Target, a plant homolog of macrophage migration inhibitory factor: MPCLYISTNINLDGVNIDPIFSQATTAVSTIIGKPEKFVMVILKGSVPISFEGNKEPAAYAEIVSMGGINSEVKRKLINTLGTILQSNLSIPRTRFFLKVFDTTVFRTKSKM

Starting binder, a 116-residue nanobody: QVQLQESGGGLVQPGGSLRLSCAASGDISNILSIGWYRQSPGKQRELVATIISSGNRRHVYSVKGRFTISRENAKNAWYLQMNSLKPEDTGVYYCHAIFIGNGNSWGQGTQVTVSS

Modelled complex:
Amino acid sequence: MPCLYISTNINLDGVNIDPIFSQATTAVSTIIGKPEKFVMVILKGSVPISFEGNKEPAAYAEIVSMGGINSEVKRKLINTLGTILQSNLSIPRTRFFLKVFDTTVFRTKSKM
Amino acid sequence: QVQLQESGGGLVQPGGSLRLSCAASGDISNILSIGWYRQSPGKQRELVATIISSGNRRHVYSVKGRFTISRENAKNAWYLQMNSLKPEDTGVYYCHAIFIGNGNSWGQGTQVTVSS
Repeated sequence: MPCLYISTNINLDGVNIDPIFSQATTAVSTIIGKPEKFVMVILKGSVPISFEGNKEPAAYAEIVSMGGINSEVKRKLINTLGTILQSNLSIPRTRFFLKVFDTTVFRTKSKM
Repeated sequence: QVQLQESGGGLVQPGGSLRLSCAASGDISNILSIGWYRQSPGKQRELVATIISSGNRRHVYSVKGRFTISRENAKNAWYLQMNSLKPEDTGVYYCHAIFIGNGNSWGQGTQVTVSS
């Protein structure tokens, strides 16, 4: 089940965040190839973030998924989620970071 | 490049109706969402309604029950049906598209004026 965690320094009080949830859910579902009903999206606002020595608008996100991950998928995820955050929260694409975790082989020896 | 063109704006009395159209030209493959935004004089551009590729629609509280976003299935066109218009609905209305893996696009806008 894909889970998308987004942290941003944007104050979300009074912001219409429903479009972010719907756009992100459909984007993750389409790109990873999992039903929308299995996609979780978590959005945390007002998280202190420093990057390039300043506190301008920024976001950090993680996706955890059991399967459906390859380099093409990662590229589409960062591009599309970056566009969603830029369009809805005015966060520059250059200040958005995404880390993707594939948990398909969770029971391995942990020697990676 | 995708280009969006709005039409259907105009002058209407309070309580009246307008239907805005957004026509797309170019490659619209991988569309994620279409949104209608409006900008009143001296204010920031604000979301009015969205429709995502799955067909799910969202409307902001101030227009809920009065405005309906929709898509023409056989065409590269989206609509905003605006009923029970109020003076505070006056502004420039923009169509906005978000694409999977391919950025976003804005239309040029169409003026809506609600005045007695």

The site was mostly helical, spanning roughly target residues 16–36 and 75–87. Binder Leu32 in CDR1 lay against target Gln23, Thr26, Ala27 and Ile84, while framework Leu47 covered target Pro19. CDR2 sat by target Ser22 and Gln23, and CDR3 reached target Thr30, Ile31, Thr80 and Thr83. Numbering is sequential along each chain, with no antibody scheme applied. All structures and binding outcomes here were computed, and none was measured.

The first step, S33R + G101S, left the nanobody a far weaker predicted binder. Binder Ser33 had rested against target Gln23, and the Gly101 backbone had hydrogen-bonded to target Thr80. The variant could not be placed reliably. Arginine may have been too long, or serine may have restricted a turn that needed glycine. The starting design remained the current lead.

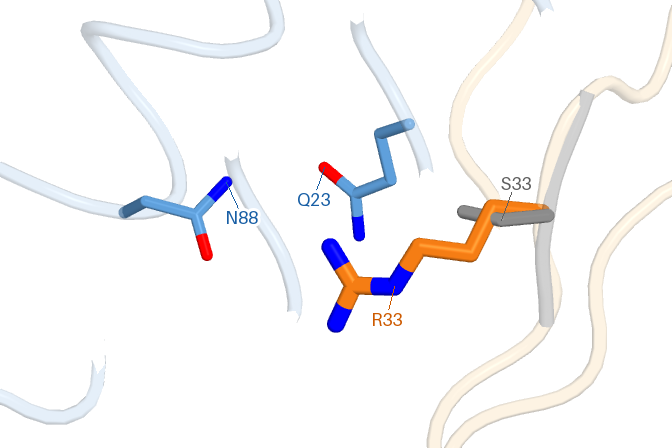
S33R laid onto the earlier pose, with the old side chain gray, the new one orange, and target Gln23 and Asn88 blue. In every panel, a dashed line is a polar contact in that particular model; the text goes by what most predictions agree on, which may be fewer bonds.

With S53L + I100E, binding was likely to be much poorer. Binder Ser53 had only grazed target Thr26, whereas Ile100 had packed against target Thr30 and Ile31. No dependable complex emerged. Burying a carboxylate on that largely nonpolar patch seems the likelier problem, although the edits were not separated.

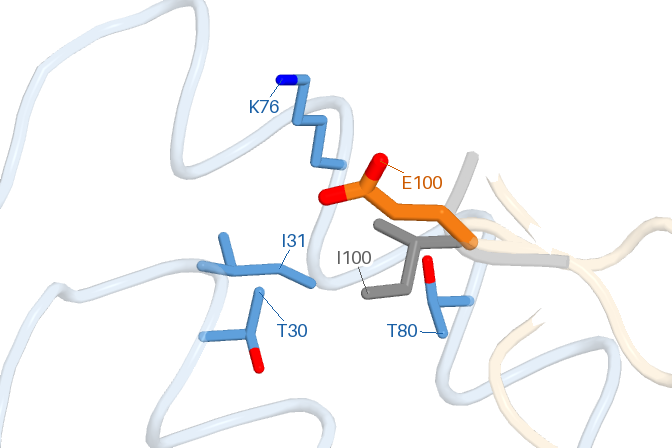
I100E laid onto the earlier pose, beside target Thr30, Ile31, Lys76 and Thr80.

Once L32P was in the sequence, predicted affinity was far lower. The binder's leucine had spanned both helices, from target Gln23, Thr26 and Ala27 across to Ile84, and without it the docking became uncertain. Proline lacks that reach and may also have distorted CDR1.

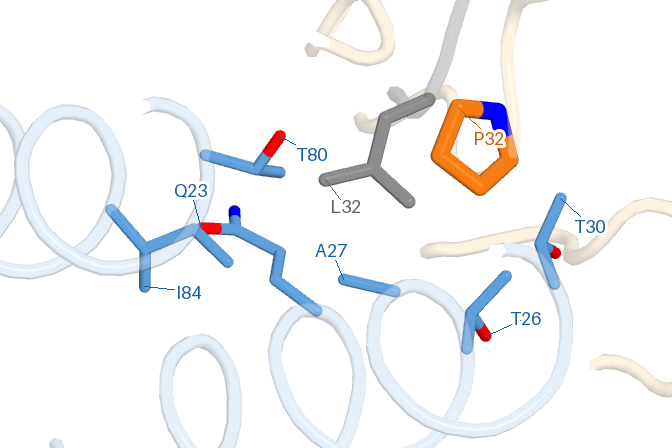
L32P among target Gln23, Thr26, Ala27 and Ile84.

In the modelled complex, the N102L variant bound more favorably than the current lead. Binder Asn102 had no lasting partner, but Leu102 hydrogen-bonded through its backbone to target Asn79. Binder Ile52, Ile98 and Ile100 also gained packing on target Thr26, Ile84 and Ala27, respectively. Since the new bond used the main chain, leucine probably helped by changing how CDR3 sat. N102L was carried forward.

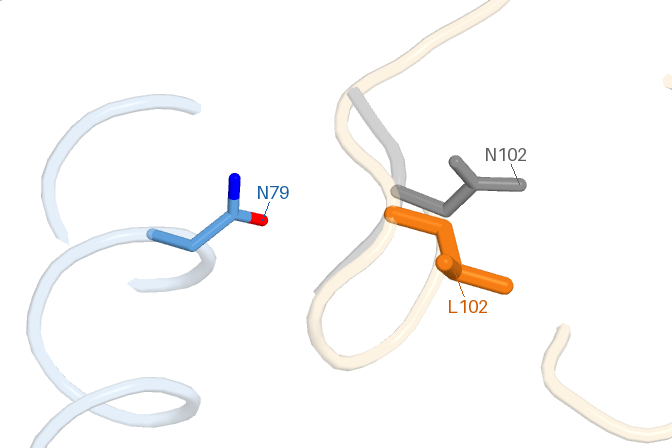
N102L next to target Asn79.

Incorporating S54H + I98R was predicted to reduce affinity sharply. Binder Ser54 had touched target Thr26, and Ile98 had covered target Thr83 and Ile84. The variant had no trustworthy placement. A charged arginine would suit that hydrophobic contact poorly, though the bulkier histidine could also have contributed.

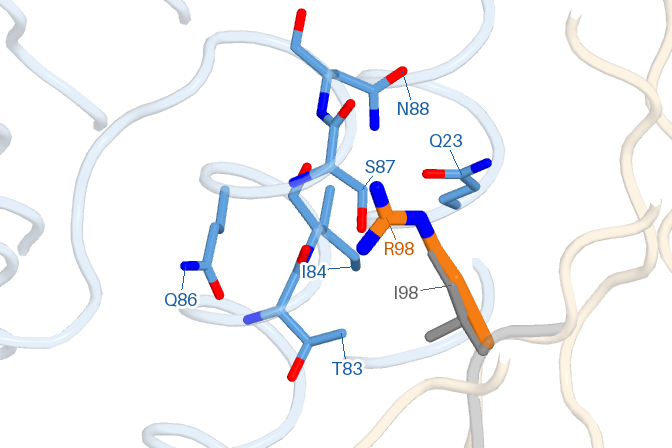
I98R laid onto the earlier pose, near target Gln23, Thr83, Ile84 and Ser87.

Benchmarked against the current lead, I52T + N56K ranked higher for predicted binding. Binder Thr52, β-branched like isoleucine, kept the packing on target Ser22, Gln23 and Thr26. Lys56 replaced an unengaged asparagine and formed a salt bridge with target Glu36. Hydrogen bonds also appeared from binder Ser33 to target Gln23 and from binder Ser54 to target Thr26 and Glu36, while Ile100 left target Ala27. A more polar CDR2 seems to have suited this polar stretch. Both edits were kept, with neither earning sole credit.

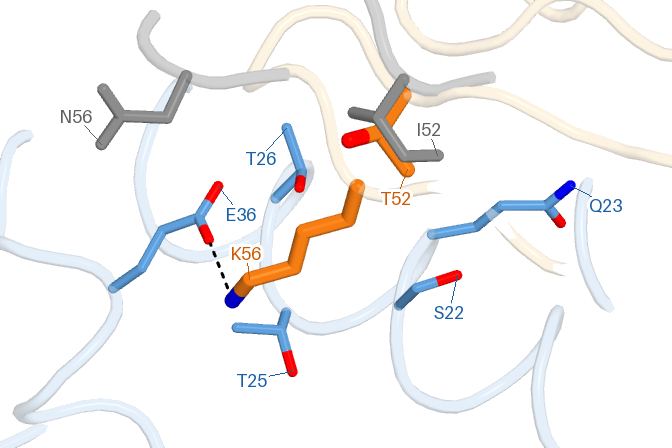
I52T + N56K with target Ser22, Gln23, Thr26 and Glu36.

T52R + I98L made the design a much weaker binder in the prediction. Binder Thr52 had fitted against target Ser22, Gln23 and Thr26, and Ile98 against target Thr83 and Ile84. No convincing binding mode remained. Arginine plausibly overfilled the threonine's space, and leucine's different branching may have added to the cost.

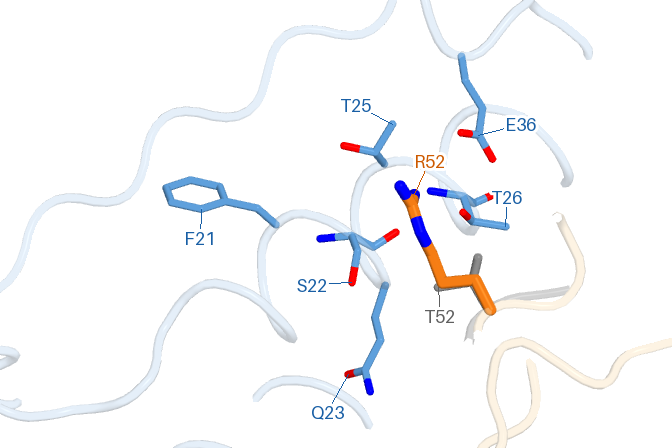
T52R laid onto the earlier pose, by target Ser22, Gln23, Thr26 and Glu36.

With R58Y + I98F, binding was expected to be far poorer. Binder Arg58 had leaned on target Asp18; tyrosine kept that contact, added target Pro19 and hydrogen-bonded to target Asn16. Phe98 retained target Thr83 but traded Ile84 for Gln23 and Ser87. Meanwhile, binder Ser33 lost its hold on target Gln23, and Leu102 merely packed on target Asn79 without its backbone bond. The rings apparently won new contacts by displacing more useful ones.

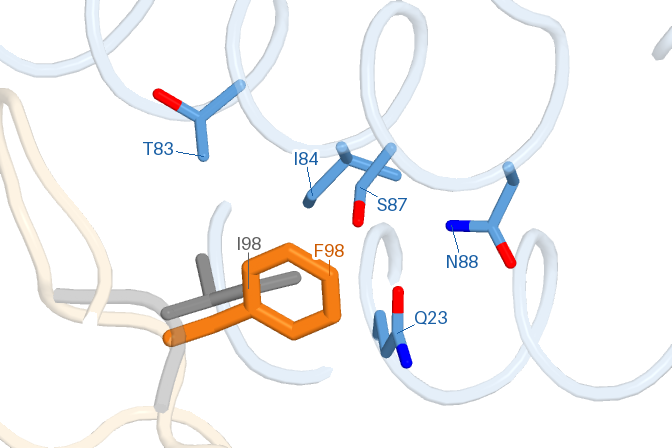
I98F among target Gln23, Thr83, Ile84 and Ser87.

Once G103I was introduced, computed affinity was much lower. The binder's Gly103 backbone had been hydrogen-bonded to target Asn79, whereas isoleucine only brushed target Thr83. The neighboring Leu102 lost its backbone bond too. Glycine allows conformations that β-branched residues resist, and this turn probably needed one.

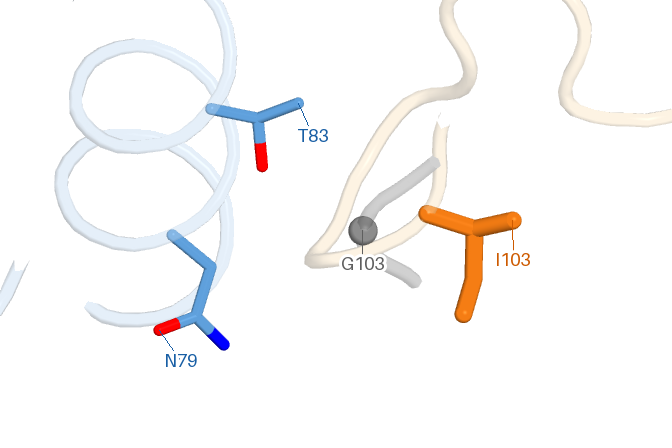
G103I near target Asn79 and Thr83.

In simulations, K56T + I100N bound far less favorably than the current lead. Binder position 56 exchanged its salt bridge with target Glu36 for packing on target Ser22. Ile100 had reached target Thr30, Ile31 and Lys76, but asparagine held only Ile31. Binder Leu32 also came off target Ile84, and Leu102 lost its bond to target Asn79. A polar residue at 100 may have loosened the hydrophobic center, though K56T could share the blame.

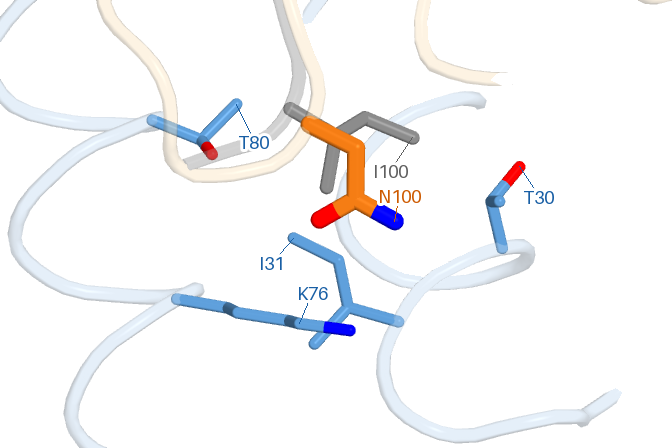
I100N beside target Thr30, Ile31, Lys76 and Thr80.

Incorporating S54N + K56N reduced predicted affinity. Binder Ser54 had hydrogen-bonded to target Thr26 and Glu36; asparagine touched both but bonded only to Glu36. At binder position 56, the salt bridge to that glutamate became a hydrogen bond. Farther away, binder Ile98 and Ile100 lost target Ile84 and Lys76, respectively, and Leu102 lost its backbone bond, so part of the cost may have arisen in CDR3.

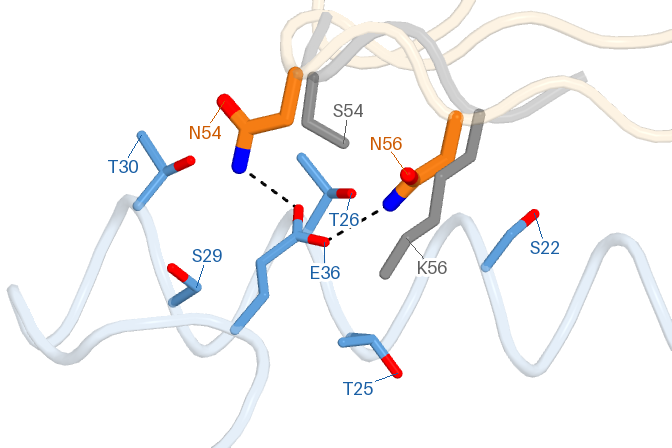
S54N + K56N with target Ser22, Thr26 and Glu36.

Set against the current lead, S53I + I100V ranked far lower for computed binding. Binder Ile53 skimmed target Thr26 just as serine had. Val100, a carbon shorter than isoleucine, kept target Ile31 but missed Thr30 and Lys76. Binder Leu102 and Gly103 both lost their backbone bonds to target Asn79, with Leu102 packing there instead. The contacts point toward the valine, although it was not tested alone.

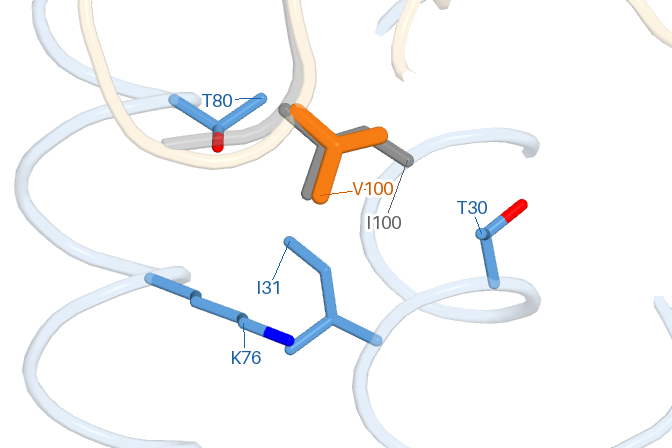
I100V beside target Thr30, Ile31, Lys76 and Thr80.

F99W left the nanobody a far weaker binder as modelled. Binder Phe99 had made only glancing contact with target Asn79 and Thr80, and tryptophan just grazed Thr80. Yet the Leu102 and Gly103 backbone bonds to target Asn79 disappeared, suggesting that the larger ring shifted the loop. New contacts, including binder Thr50 on target Pro19 and a Thr52 hydrogen bond to target Thr26, did not compensate.

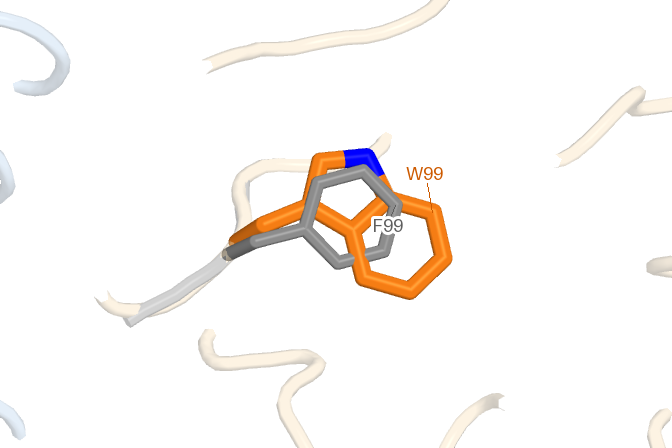
F99W, with no target residue close enough to be drawn.

With L102H, binding was likely to be comparable. Histidine made the same backbone hydrogen bond to target Asn79 as leucine, which fits a position that works mainly through its main chain. The current lead kept Leu102.

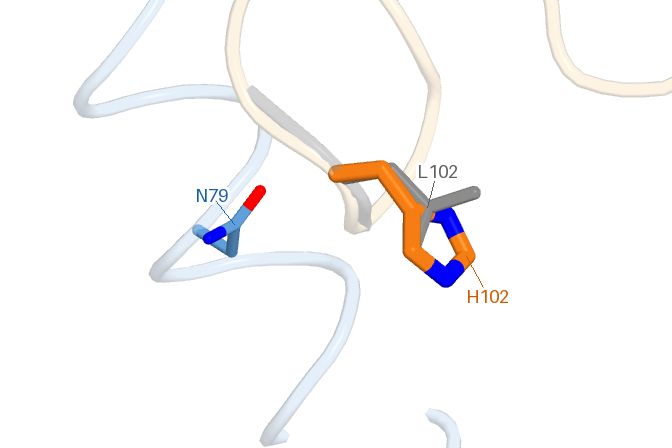
L102H next to target Asn79.

Once L102I + N104L were in place, predicted affinity was lower. Binder Ile102 preserved the backbone bond to target Asn79, and Leu104 rested on target Thr83 as asparagine had. However, binder Gly101 replaced Gly103 as a partner of target Asn79, and binder His96 gained a hydrogen bond to target Ser87. The loop seems to have rearranged, but these contacts do not clearly explain the decline.

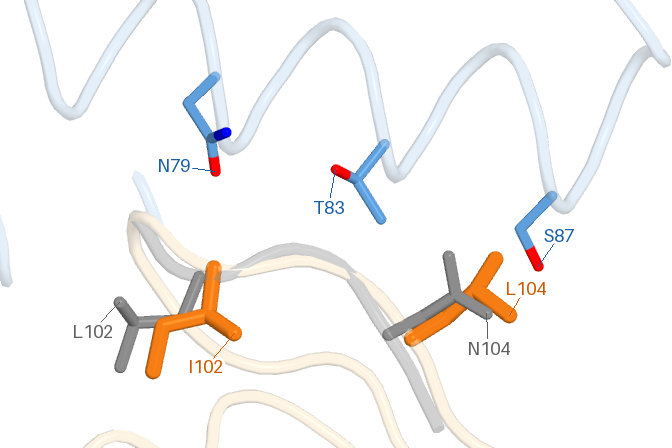
L102I + N104L with target Asn79, Thr83 and Ser87.

In the simulated complex, L32P, now made on the current lead, bound far less favorably. Leucine had covered target Thr26, Ala27 and Ile84, while proline reached only Gln23 and Ala27. Binder Leu47 came off target Pro19, and Thr52 off target Ser22 and Thr26. A new backbone bond from binder Asn30 to target Thr30 did not rescue it. Leu32 apparently helped seat much of the binding face.

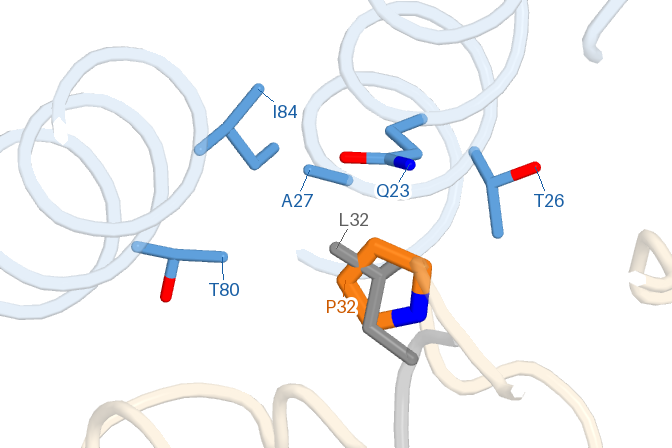
L32P with target Gln23, Thr26, Ala27 and Ile84.

Incorporating S54N + K56S was not expected to alter affinity appreciably. Binder Asn54 again touched target Thr26 and Glu36, keeping serine's hydrogen bond only to Glu36. Ser56 gave up the salt bridge and scarcely reached target Ser22, so that bridge looked dispensable. Unlike the earlier variant with Asn56, this one left the CDR3 contacts intact, which may explain the difference. The current lead was unchanged.

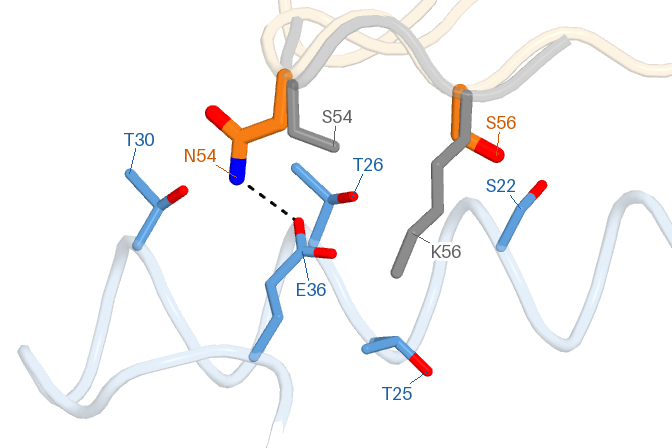
S54N + K56S with target Ser22, Thr26 and Glu36.

Compared with the current lead, I100L ranked lower for predicted binding. Leucine still covered target Thr30 and Ile31 but lost Lys76. Binder Ile98 left target Ile84, and the Leu102 and Gly103 backbone bonds broke, despite new packing of Leu102 on target Asn79 and Thr50 on target Pro19. Leucine and isoleucine are isomers, so shape appears to have mattered as well as hydrophobicity.

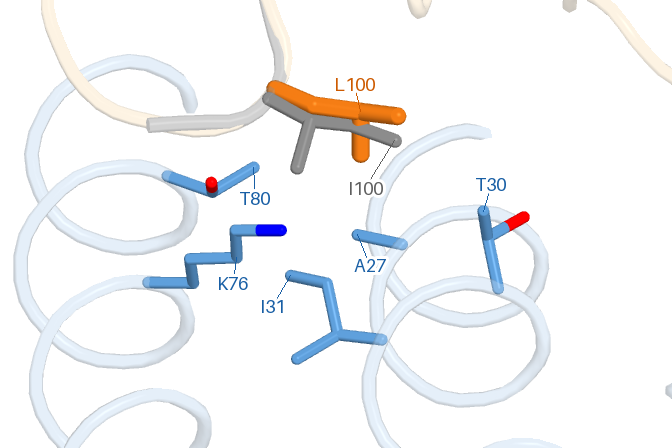
I100L among target Ala27, Thr30, Ile31 and Lys76.

The step R58D + F99L made the nanobody a stronger predicted binder. Binder Arg58 had packed on target Asp18; aspartate did too, while also touching target Pro19 and hydrogen-bonding to target Ser22. This put like charges close together, and binder Lys56 lost its salt bridge to target Glu36, bonding to target Ser22 instead. Leu99 stayed as marginal to target Asn79 and Thr80 as phenylalanine had been. The shorter residue at 58 may have fitted better, or the smaller one at 99 may have eased CDR3. Both edits were kept.

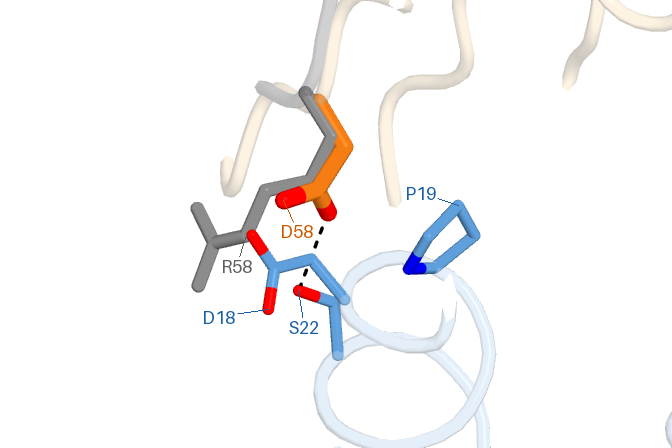
R58D beside target Asp18, Pro19 and Ser22.

The best design overall carried I52T + N56K + R58D + F99L + N102L. It had a confidently modelled interface and far better predicted binding than the start.

Its sequence: QVQLQESGGGLVQPGGSLRLSCAASGDISNILSIGWYRQSPGKQRELVATITSSGKRDHVYSVKGRFTISRENAKNAWYLQMNSLKPEDTGVYYCHAILIGLGNSWGQGTQVTVSS

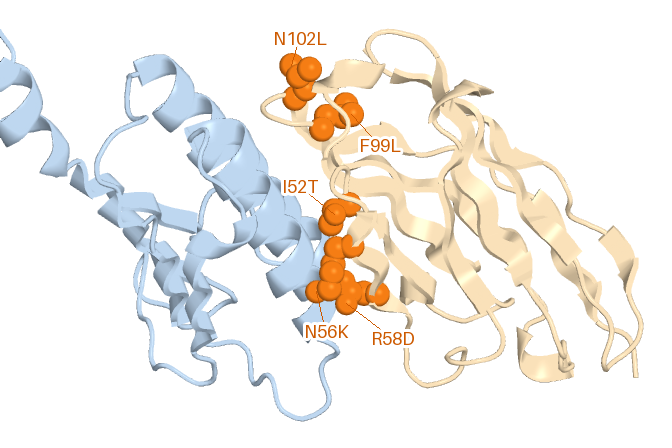
The whole final complex, with the target pale blue, the binder pale orange and the side chains that differ from the start as orange spheres.

For this target, the predictions favored a closely fitted aliphatic center: binder Leu32 across target Thr26, Ala27 and Ile84, Ile98 on target Thr83 and Ile84, and Ile100 on target Thr30, Ile31 and Lys76. Single edits supported this at 32 and 100, whereas 98 was only changed in pairs. They also favored a CDR3 turn presenting the backbone of binder residues 101–103 to target Thr80 and Asn79. That meant keeping both glycines, with leucine or histidine between them. Every variant seen to lose the bond from 102 or 103 fared worse.

Around that center, the models preferred small polar binder residues: Ser33 at target Gln23, Thr52 and Ser54 at target Thr26, and Asp58 (tested only alongside Leu99) at target Ser22, with Leu47 covering target Pro19. The salt bridge to target Glu36 appeared optional. The predictions argued against proline at binder position 32, tryptophan at 99, isoleucine at 103 and even leucine at 100. On the weaker evidence of paired edits, they also disfavored arginine at 33 or 52 and charged or reshaped side chains at 98 and 100.